# Mutating a nanobody against a tail fiber assembly protein

A helical phenylalanine stands out at this site on the tail fiber assembly protein from Enterobacterales, surrounded by side chains of the binder, a 125-residue nanobody. All structures and outcomes described here are model predictions rather than experimental measurements.

Target sequence: MIKINAEKHRQFLAGQVRKQRDERLSSSDGKMATDSPFDKAAWSTYRQNLRNITEQEGFPEKIIWPIEPR

Starting nanobody: QVQLQESGGGLVQAGGSLRLSCAASGRTDSLDIMGWFRKAPGKEREFVAAISWSVDRIYYADSVKGRFAFSRDNAKNTVYLQMNSLKPEDTAVYYCVALEIYRVGKGLYGTKLYWGQGTQVTVSS

Predicted starting complex, target first:
């Protein structure tokens, strides 16, 4: 019983993480339209970190969210 | 930690040439991009030229294409900017800039920019 409830909670957290990741990816689409290779690389790294969010050791319970480039 | 040292600036007449150098030292194995920005009085800092090792490509601002040539010496962690057909509008402090990409954890990478102290280029008419 405790194991089943914990797995349902983990599945809920995983869904929330994926939803927030997708939102952050969507909101960053326009940032790739830069002419600076420095900015492009920084934003590409940020977006790749988002795509790899499920590979973090703490997924889904303890996520280190990527920080947007400035 | 990365340190960048520029050299090669100076005073030159319009139509002349200068060659800028930037040597990187310290933890240089994680640098992905090196290049040049410039800052003229009353203007915002602008991109000039850079190389990305991960894409294996050299980039130029439109204002310098055909006049400036970027090159590298990987054995010395040094990049060069050959500036030809210089114009008074090229007058600026030129900064060497590098981008480090480093692993923070599984599935997570950070970025950091490093700036040199700058070298003055003055083109007289």

Numbering is sequential along each chain, not by an antibody scheme. Initially, binder I33, F37, F47, A50, V97, L99 and L113 enclose target F38, while CDR3 extends to target T45, N49, E55 and I64. Each round mutates the running best, beginning with this nanobody.

## Round 1: G35V/K106E/Y109L

Binder G35 in CDR1 grazes target F38. In CDR3, K106 rests against target E55, and Y109 forms a backbone hydrogen bond to target N49. The variant scores far below the start and has no reliable pose. Valine may crowd F38 and glutamate may repel E55, but their effects cannot be separated.

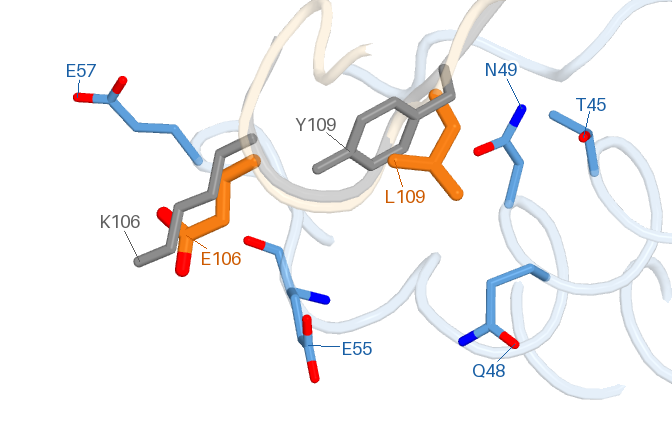
K106E and Y109L, with old side chains gray, new ones orange, and target T45, Q48, N49, E55 and E57 blue. The close-ups each come from a single predicted structure, whose polar contacts are dashed; a bond that most other predictions lack is treated as absent in the text.

## Round 2: I33N/Y59W/K106Y

Binder I33 in CDR1 contacts target P37 and F38, Y59 in CDR2 also meets P37, and K106 lies against target E55. The result is a large predicted loss, with no dependable placement of the nanobody. Putting polar asparagine against two nonpolar rings is one plausible cause.

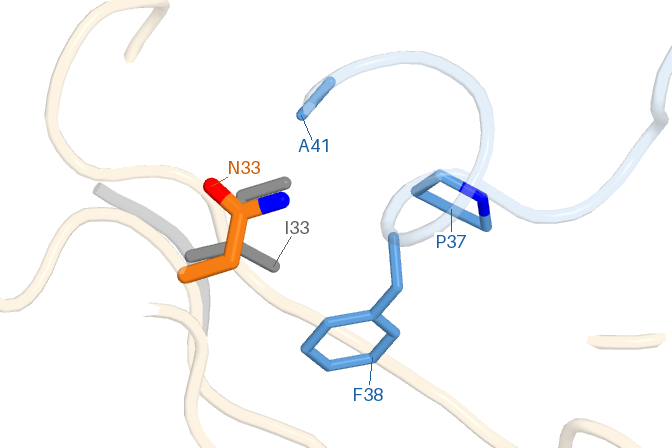
I33N with target P37, F38 and A41.

## Round 3: S52D/K106N/L108R

Binder S52 in CDR2 has no lasting target contact, K106 meets target E55, and L108 in CDR3 touches target N49 and I64. The combination scores above the start and becomes the running best.

R108 lies against target Q56 and I64, N106 only brushes target E55 through E57, and D52 remains unengaged. Binder G107 gains a backbone hydrogen bond to target N52, while L99 and Y109 reach target A41 and Q48, respectively. CDR3 may be better seated overall.

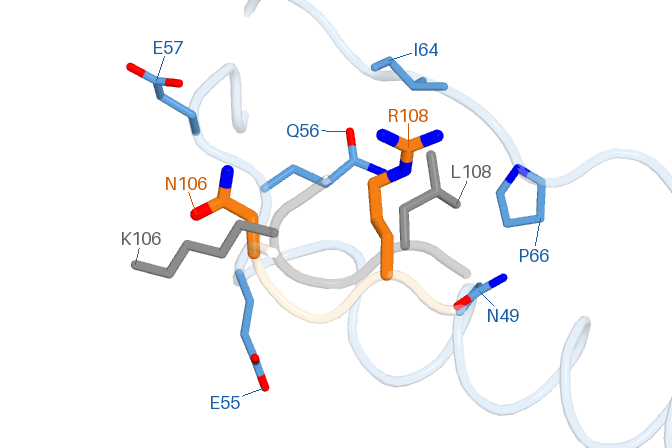
L108R and K106N with target N49, E55, Q56, E57, I64 and P66.

## Round 4: A50I/V97I/G107L

Binder A50 in CDR2 and V97 in CDR3 both touch target F38, and G107 hydrogen-bonds to target N52. Enlarging all three is predicted to destabilize the complex greatly. The pose becomes uncertain, perhaps because there is little spare room around F38 or because the loop needs glycine's flexibility.

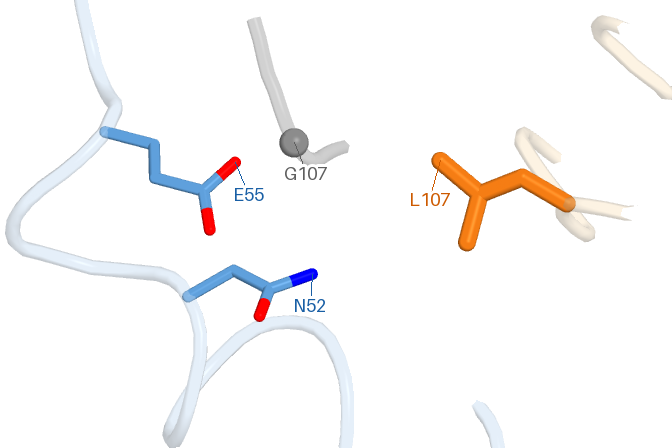
G107L laid onto the earlier design's pose, with target N52 and E55.

## Round 5: I33T/G35N/V97L

Binder I33 and V97 press against target F38, which G35 just reaches, and I33 also meets target P37. This variant falls far below the running best and cannot be placed reliably. Added polarity and altered shape probably suit the phenyl ring poorly.

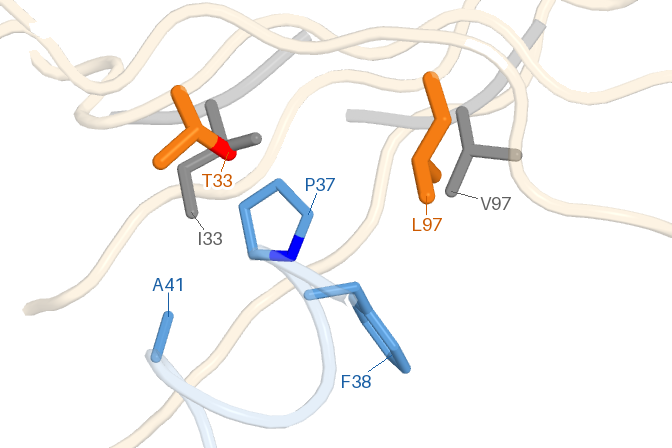
I33T and V97L beside target P37, F38 and A41.

## Round 6: R108L

Binder R108, which contacts target Q56 and I64, reverts to leucine. The mutation brings a predicted loss. L108 returns to target N49 and I64, and Y109 loses target Q48, although N106 gains contact with target Q56 and a hydrogen bond to the E57 backbone. This isolates a benefit of arginine here, possibly because its long, polar-tipped chain suits a partly polar surface.

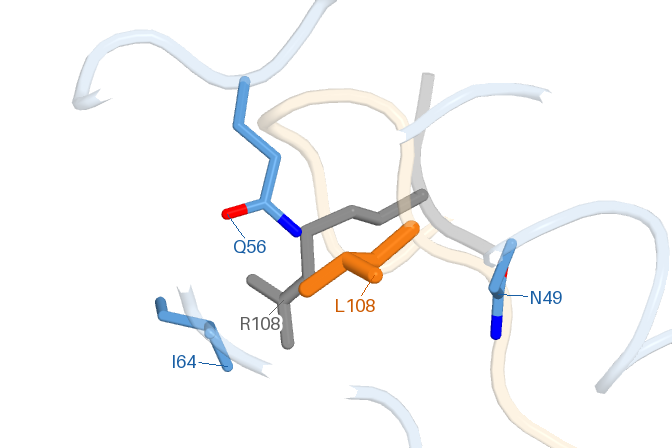
R108L with target N49, Q56 and I64.

## Round 7: Y59R/N106A/G107K

Binder Y59 sits on target P37, N106 skims target E55 through E57, and G107 bonds to target N52. The predicted loss is large. K107 forms a salt bridge with target E55, but R108 leaves target Q56 and I64 for T45, Y109 loses target Q48, and A106 has no steady partner. R59 also approaches the like-charged target K40. Loop displacement and repulsion may outweigh the new bridge.

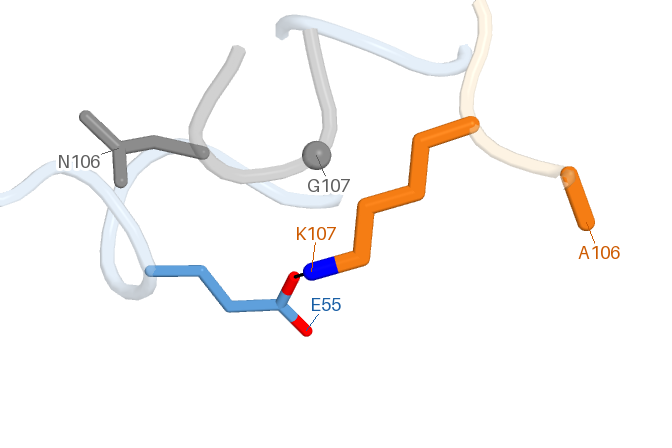
G107K and N106A near target E55, with the old binder laid onto the new pose.

## Round 8: I101S/Y109F/T111S

In CDR3, I101 lightly touches target A41 and T45, Y109 engages target Q48 and N49, and T111 rests on target T45. The variant scores below the running best. F109 preserves tyrosine's contacts, including the backbone hydrogen bond, whereas neither serine holds a contact. Reduced packing around T45 is thus the likelier explanation, along with binder L99 losing target A41.

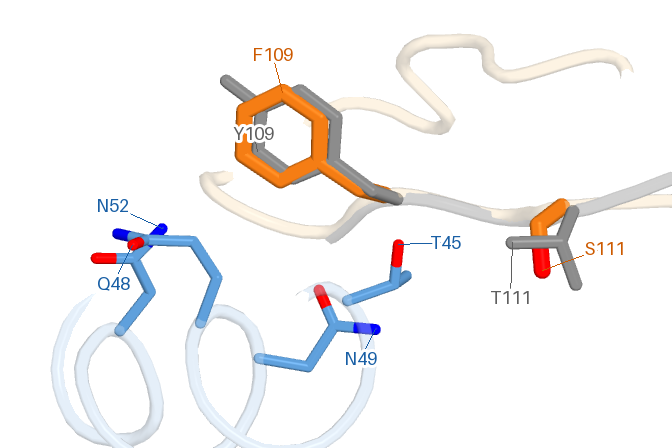
Y109F and T111S with target T45, Q48, N49 and N52.

## Round 9: M34W/A98Y/R108M

Binder M34 in CDR1 and A98 in CDR3 make marginal contact with target F38, while R108 meets target Q56 and I64. These mutations are predicted to destabilize the complex strongly. Neither new aromatic gains contact, M108 shifts to target N49 and P66, and binder F47 and Y109 lose target S36 and Q48, respectively. The bulky rings may distort the nanobody, compounding the loss of arginine.

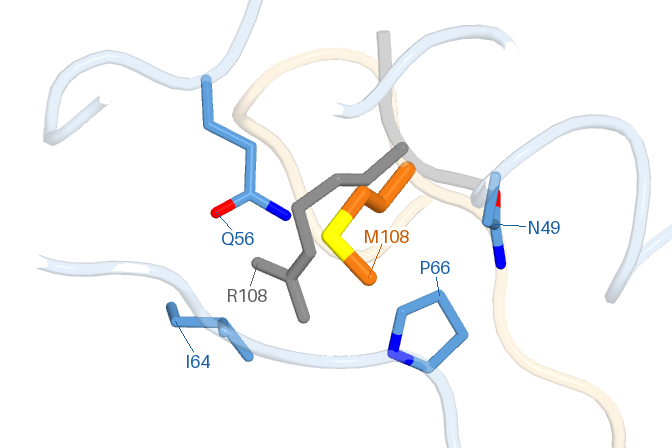
R108M among target N49, Q56, I64 and P66.

## Round 10: L99I/N106Y/R108M

In CDR3, L99 contacts target F38 and A41, N106 grazes target E55 through E57, and R108 meets target Q56 and I64. The outcome is a predicted loss. Y106 hydrogen-bonds to target E57, I99 trades target A41 for A42, and M108 trades target I64 for N49. Binder L113 loses target F38 and Y109 loses target Q48, suggesting that one peripheral bond cannot offset disturbed packing.

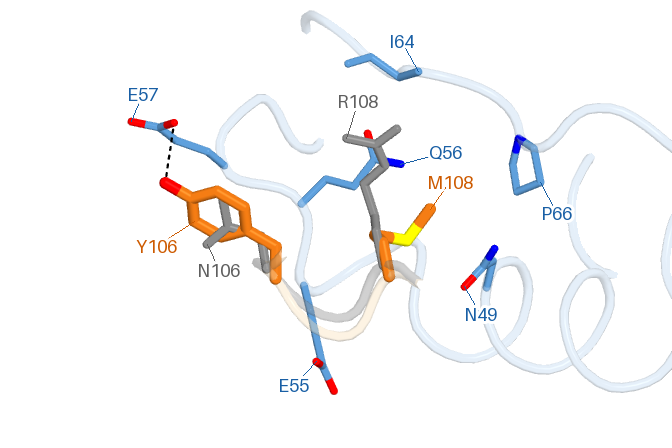
R108M and N106Y with target N49, E55, Q56, E57, I64 and P66.

## Round 11: N106K/R108L/T111V

Binder N106, near target E55, and R108, against target Q56 and I64, revert to their starting identities, while T111 on target T45 becomes valine. The variant scores about level with the running best, which is retained. K106 and L108 resume their original contacts, and the links to target N52 and Q48 disappear. V111 keeps T45. Since R108L alone is unfavorable, valine or lysine may compensate.

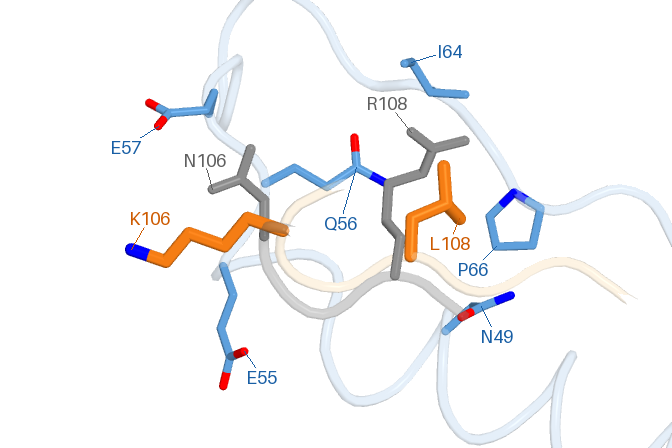
R108L and N106K with target N49, E55, Q56, E57, I64 and P66.

## Round 12: N106R

Binder N106 only skirts target E55, Q56 and E57. Arginine leaves predicted stability essentially unchanged and is not kept. It touches these residues just as lightly, and Y109 loses target Q48. No salt bridge forms despite the nearby glutamates, perhaps because this position stays largely in solvent.

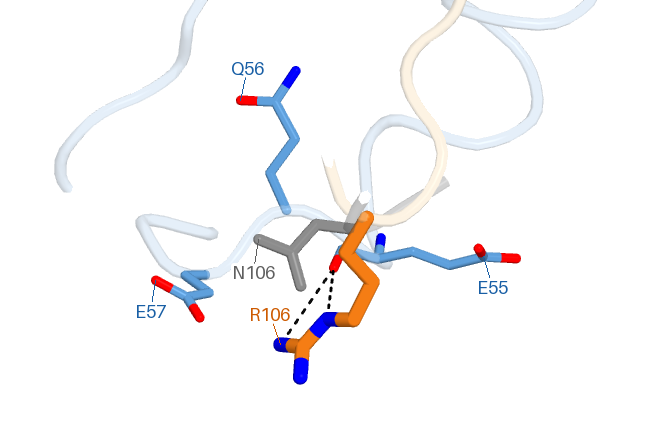
N106R beside target E55, Q56 and E57.

## Round 13: L99E

Binder L99 lies against target F38 and A41. Glutamate here is predicted to destabilize the complex. It retains F38 but loses A41, and its carboxylate probably pays a price for shedding water in these nonpolar surroundings.

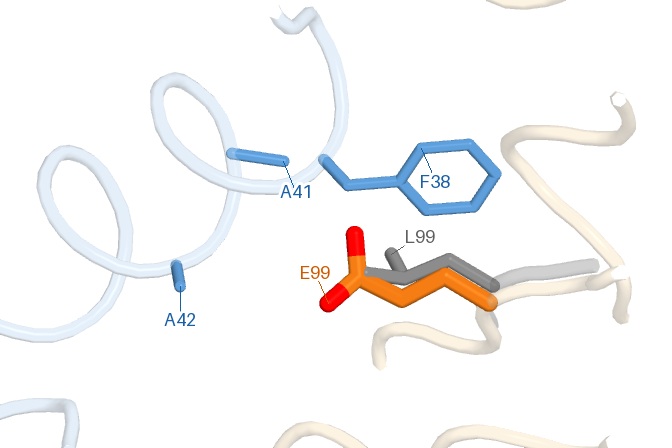
L99E with target F38, A41 and A42.

## Round 14: Y59T

Binder Y59 leans on target P37. The threonine variant scores about the same as the running best and is not adopted. T59 still contacts P37, suggesting that the aromatic ring is dispensable.

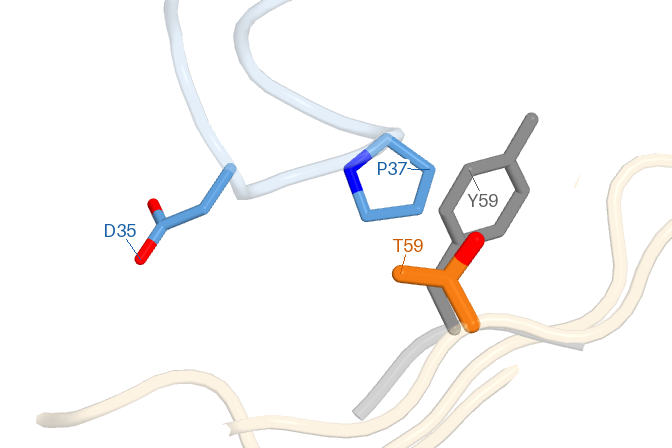
Y59T with target D35 and P37.

## Round 15: Y59G

The same binder tyrosine, against target P37, now loses its entire side chain. This gives a predicted gain and a new running best. G59 only grazes target D35 and P37, but binder A50 now reaches P37 and framework K65 forms a salt bridge with D35, although L99 loses target A41. Removing the side chain may permit a closer approach that even threonine obstructs.

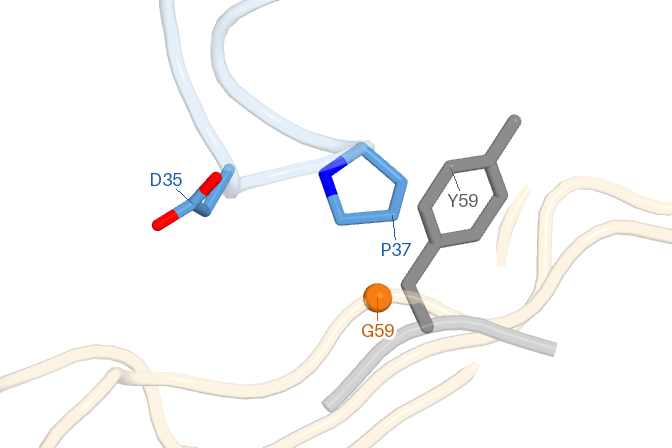
Y59G with target D35 and P37.

## Round 16: A50I/I101N/R108T

Binder A50 contacts target P37 and F38, I101 brushes target A41 and T45, and R108 meets target Q56 and I64. The variant scores far below the running best. It docks differently, with I50 grazing target D29 and R47, N101 hydrogen-bonding to target Q48, and T108 disengaged. As in round 4, isoleucine may overfill the pocket, though A50I is never tested alone.

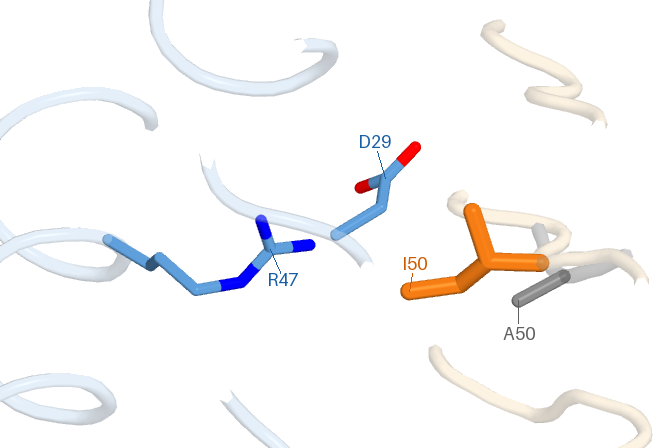
A50I with target D29 and R47, the old binder laid onto the new pose.

## Round 17: L31I/V55T/G110D

Binder L31 in CDR1, V55 in CDR2 and G110 in CDR3 all lack persistent target contacts. Together the mutations are predicted to stabilize the complex, and all are carried forward. D110 just reaches target T45, while I31 and T55 remain unengaged. The contacts do not explain this gain.

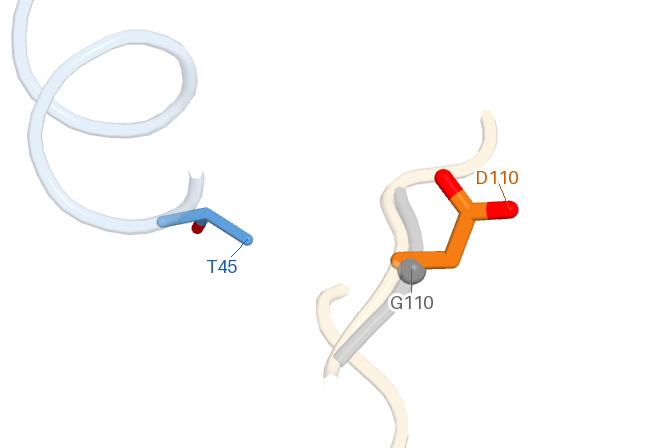
G110D beside target T45.

## Round 18: E100D/N106K/R108G

In CDR3, E100 has no steady target partner, N106 skims target E55 through E57, and R108 now rests on target Q56. A large predicted loss follows, with no trustworthy pose. Glycine removes the side chain at 108 and may loosen the loop, although the other mutations could contribute.

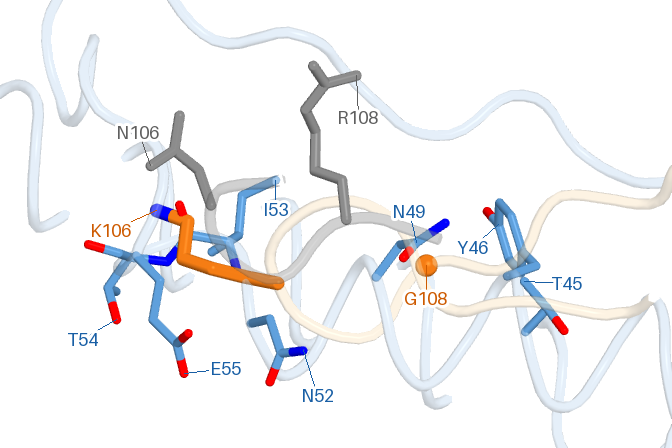
R108G and N106K laid onto the earlier design's pose, with target residues including T45, N49, N52 and E55.

## The resulting design and the target's preferences

The overall best comes from round 17. It carries L31I/S52D/V55T/Y59G/K106N/L108R/G110D, scores far above the start, and has a confidently predicted interface.

Final nanobody: QVQLQESGGGLVQAGGSLRLSCAASGRTDSIDIMGWFRKAPGKEREFVAAIDWSTDRIGYADSVKGRFAFSRDNAKNTVYLQMNSLKPEDTAVYYCVALEIYRVGNGRYDTKLYWGQGTQVTVSS

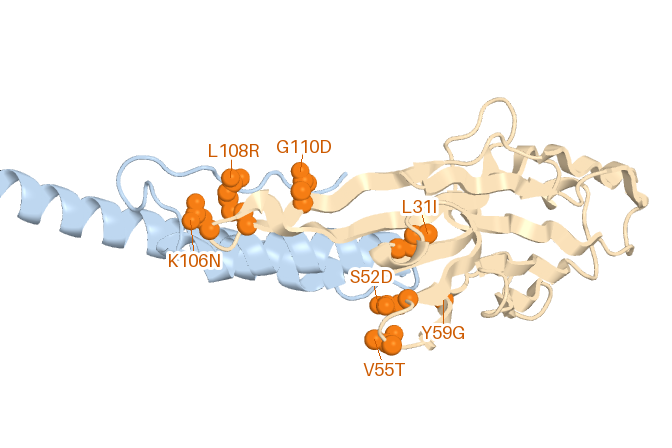
The final complex, with the target pale blue, the binder pale orange, and side chains that differ from the start as orange spheres.

The predictions favor a nonpolar pocket around target P37 and F38, built from binder aromatics F37 and F47, aliphatic I33, V97, L99 and L113, and small A50. At its edge, glycine is preferred at binder position 59, accompanied by a salt bridge from K65 to target D35, even with like-charged binder D62 nearby.

Along CDR3, they favor backbone hydrogen bonds from G107 and Y109 to target N52 and N49, a branched side chain such as threonine at 111 against target T45, and arginine at 108 against target Q56. Binder position 106 accepts asparagine or arginine about equally.

The predictions disfavor negative charge at binder position 99. On the weaker evidence of combined mutations, they also disfavor added bulk or polarity around target F38, large residues at binder position 107, and new peripheral bonds made at the expense of existing packing.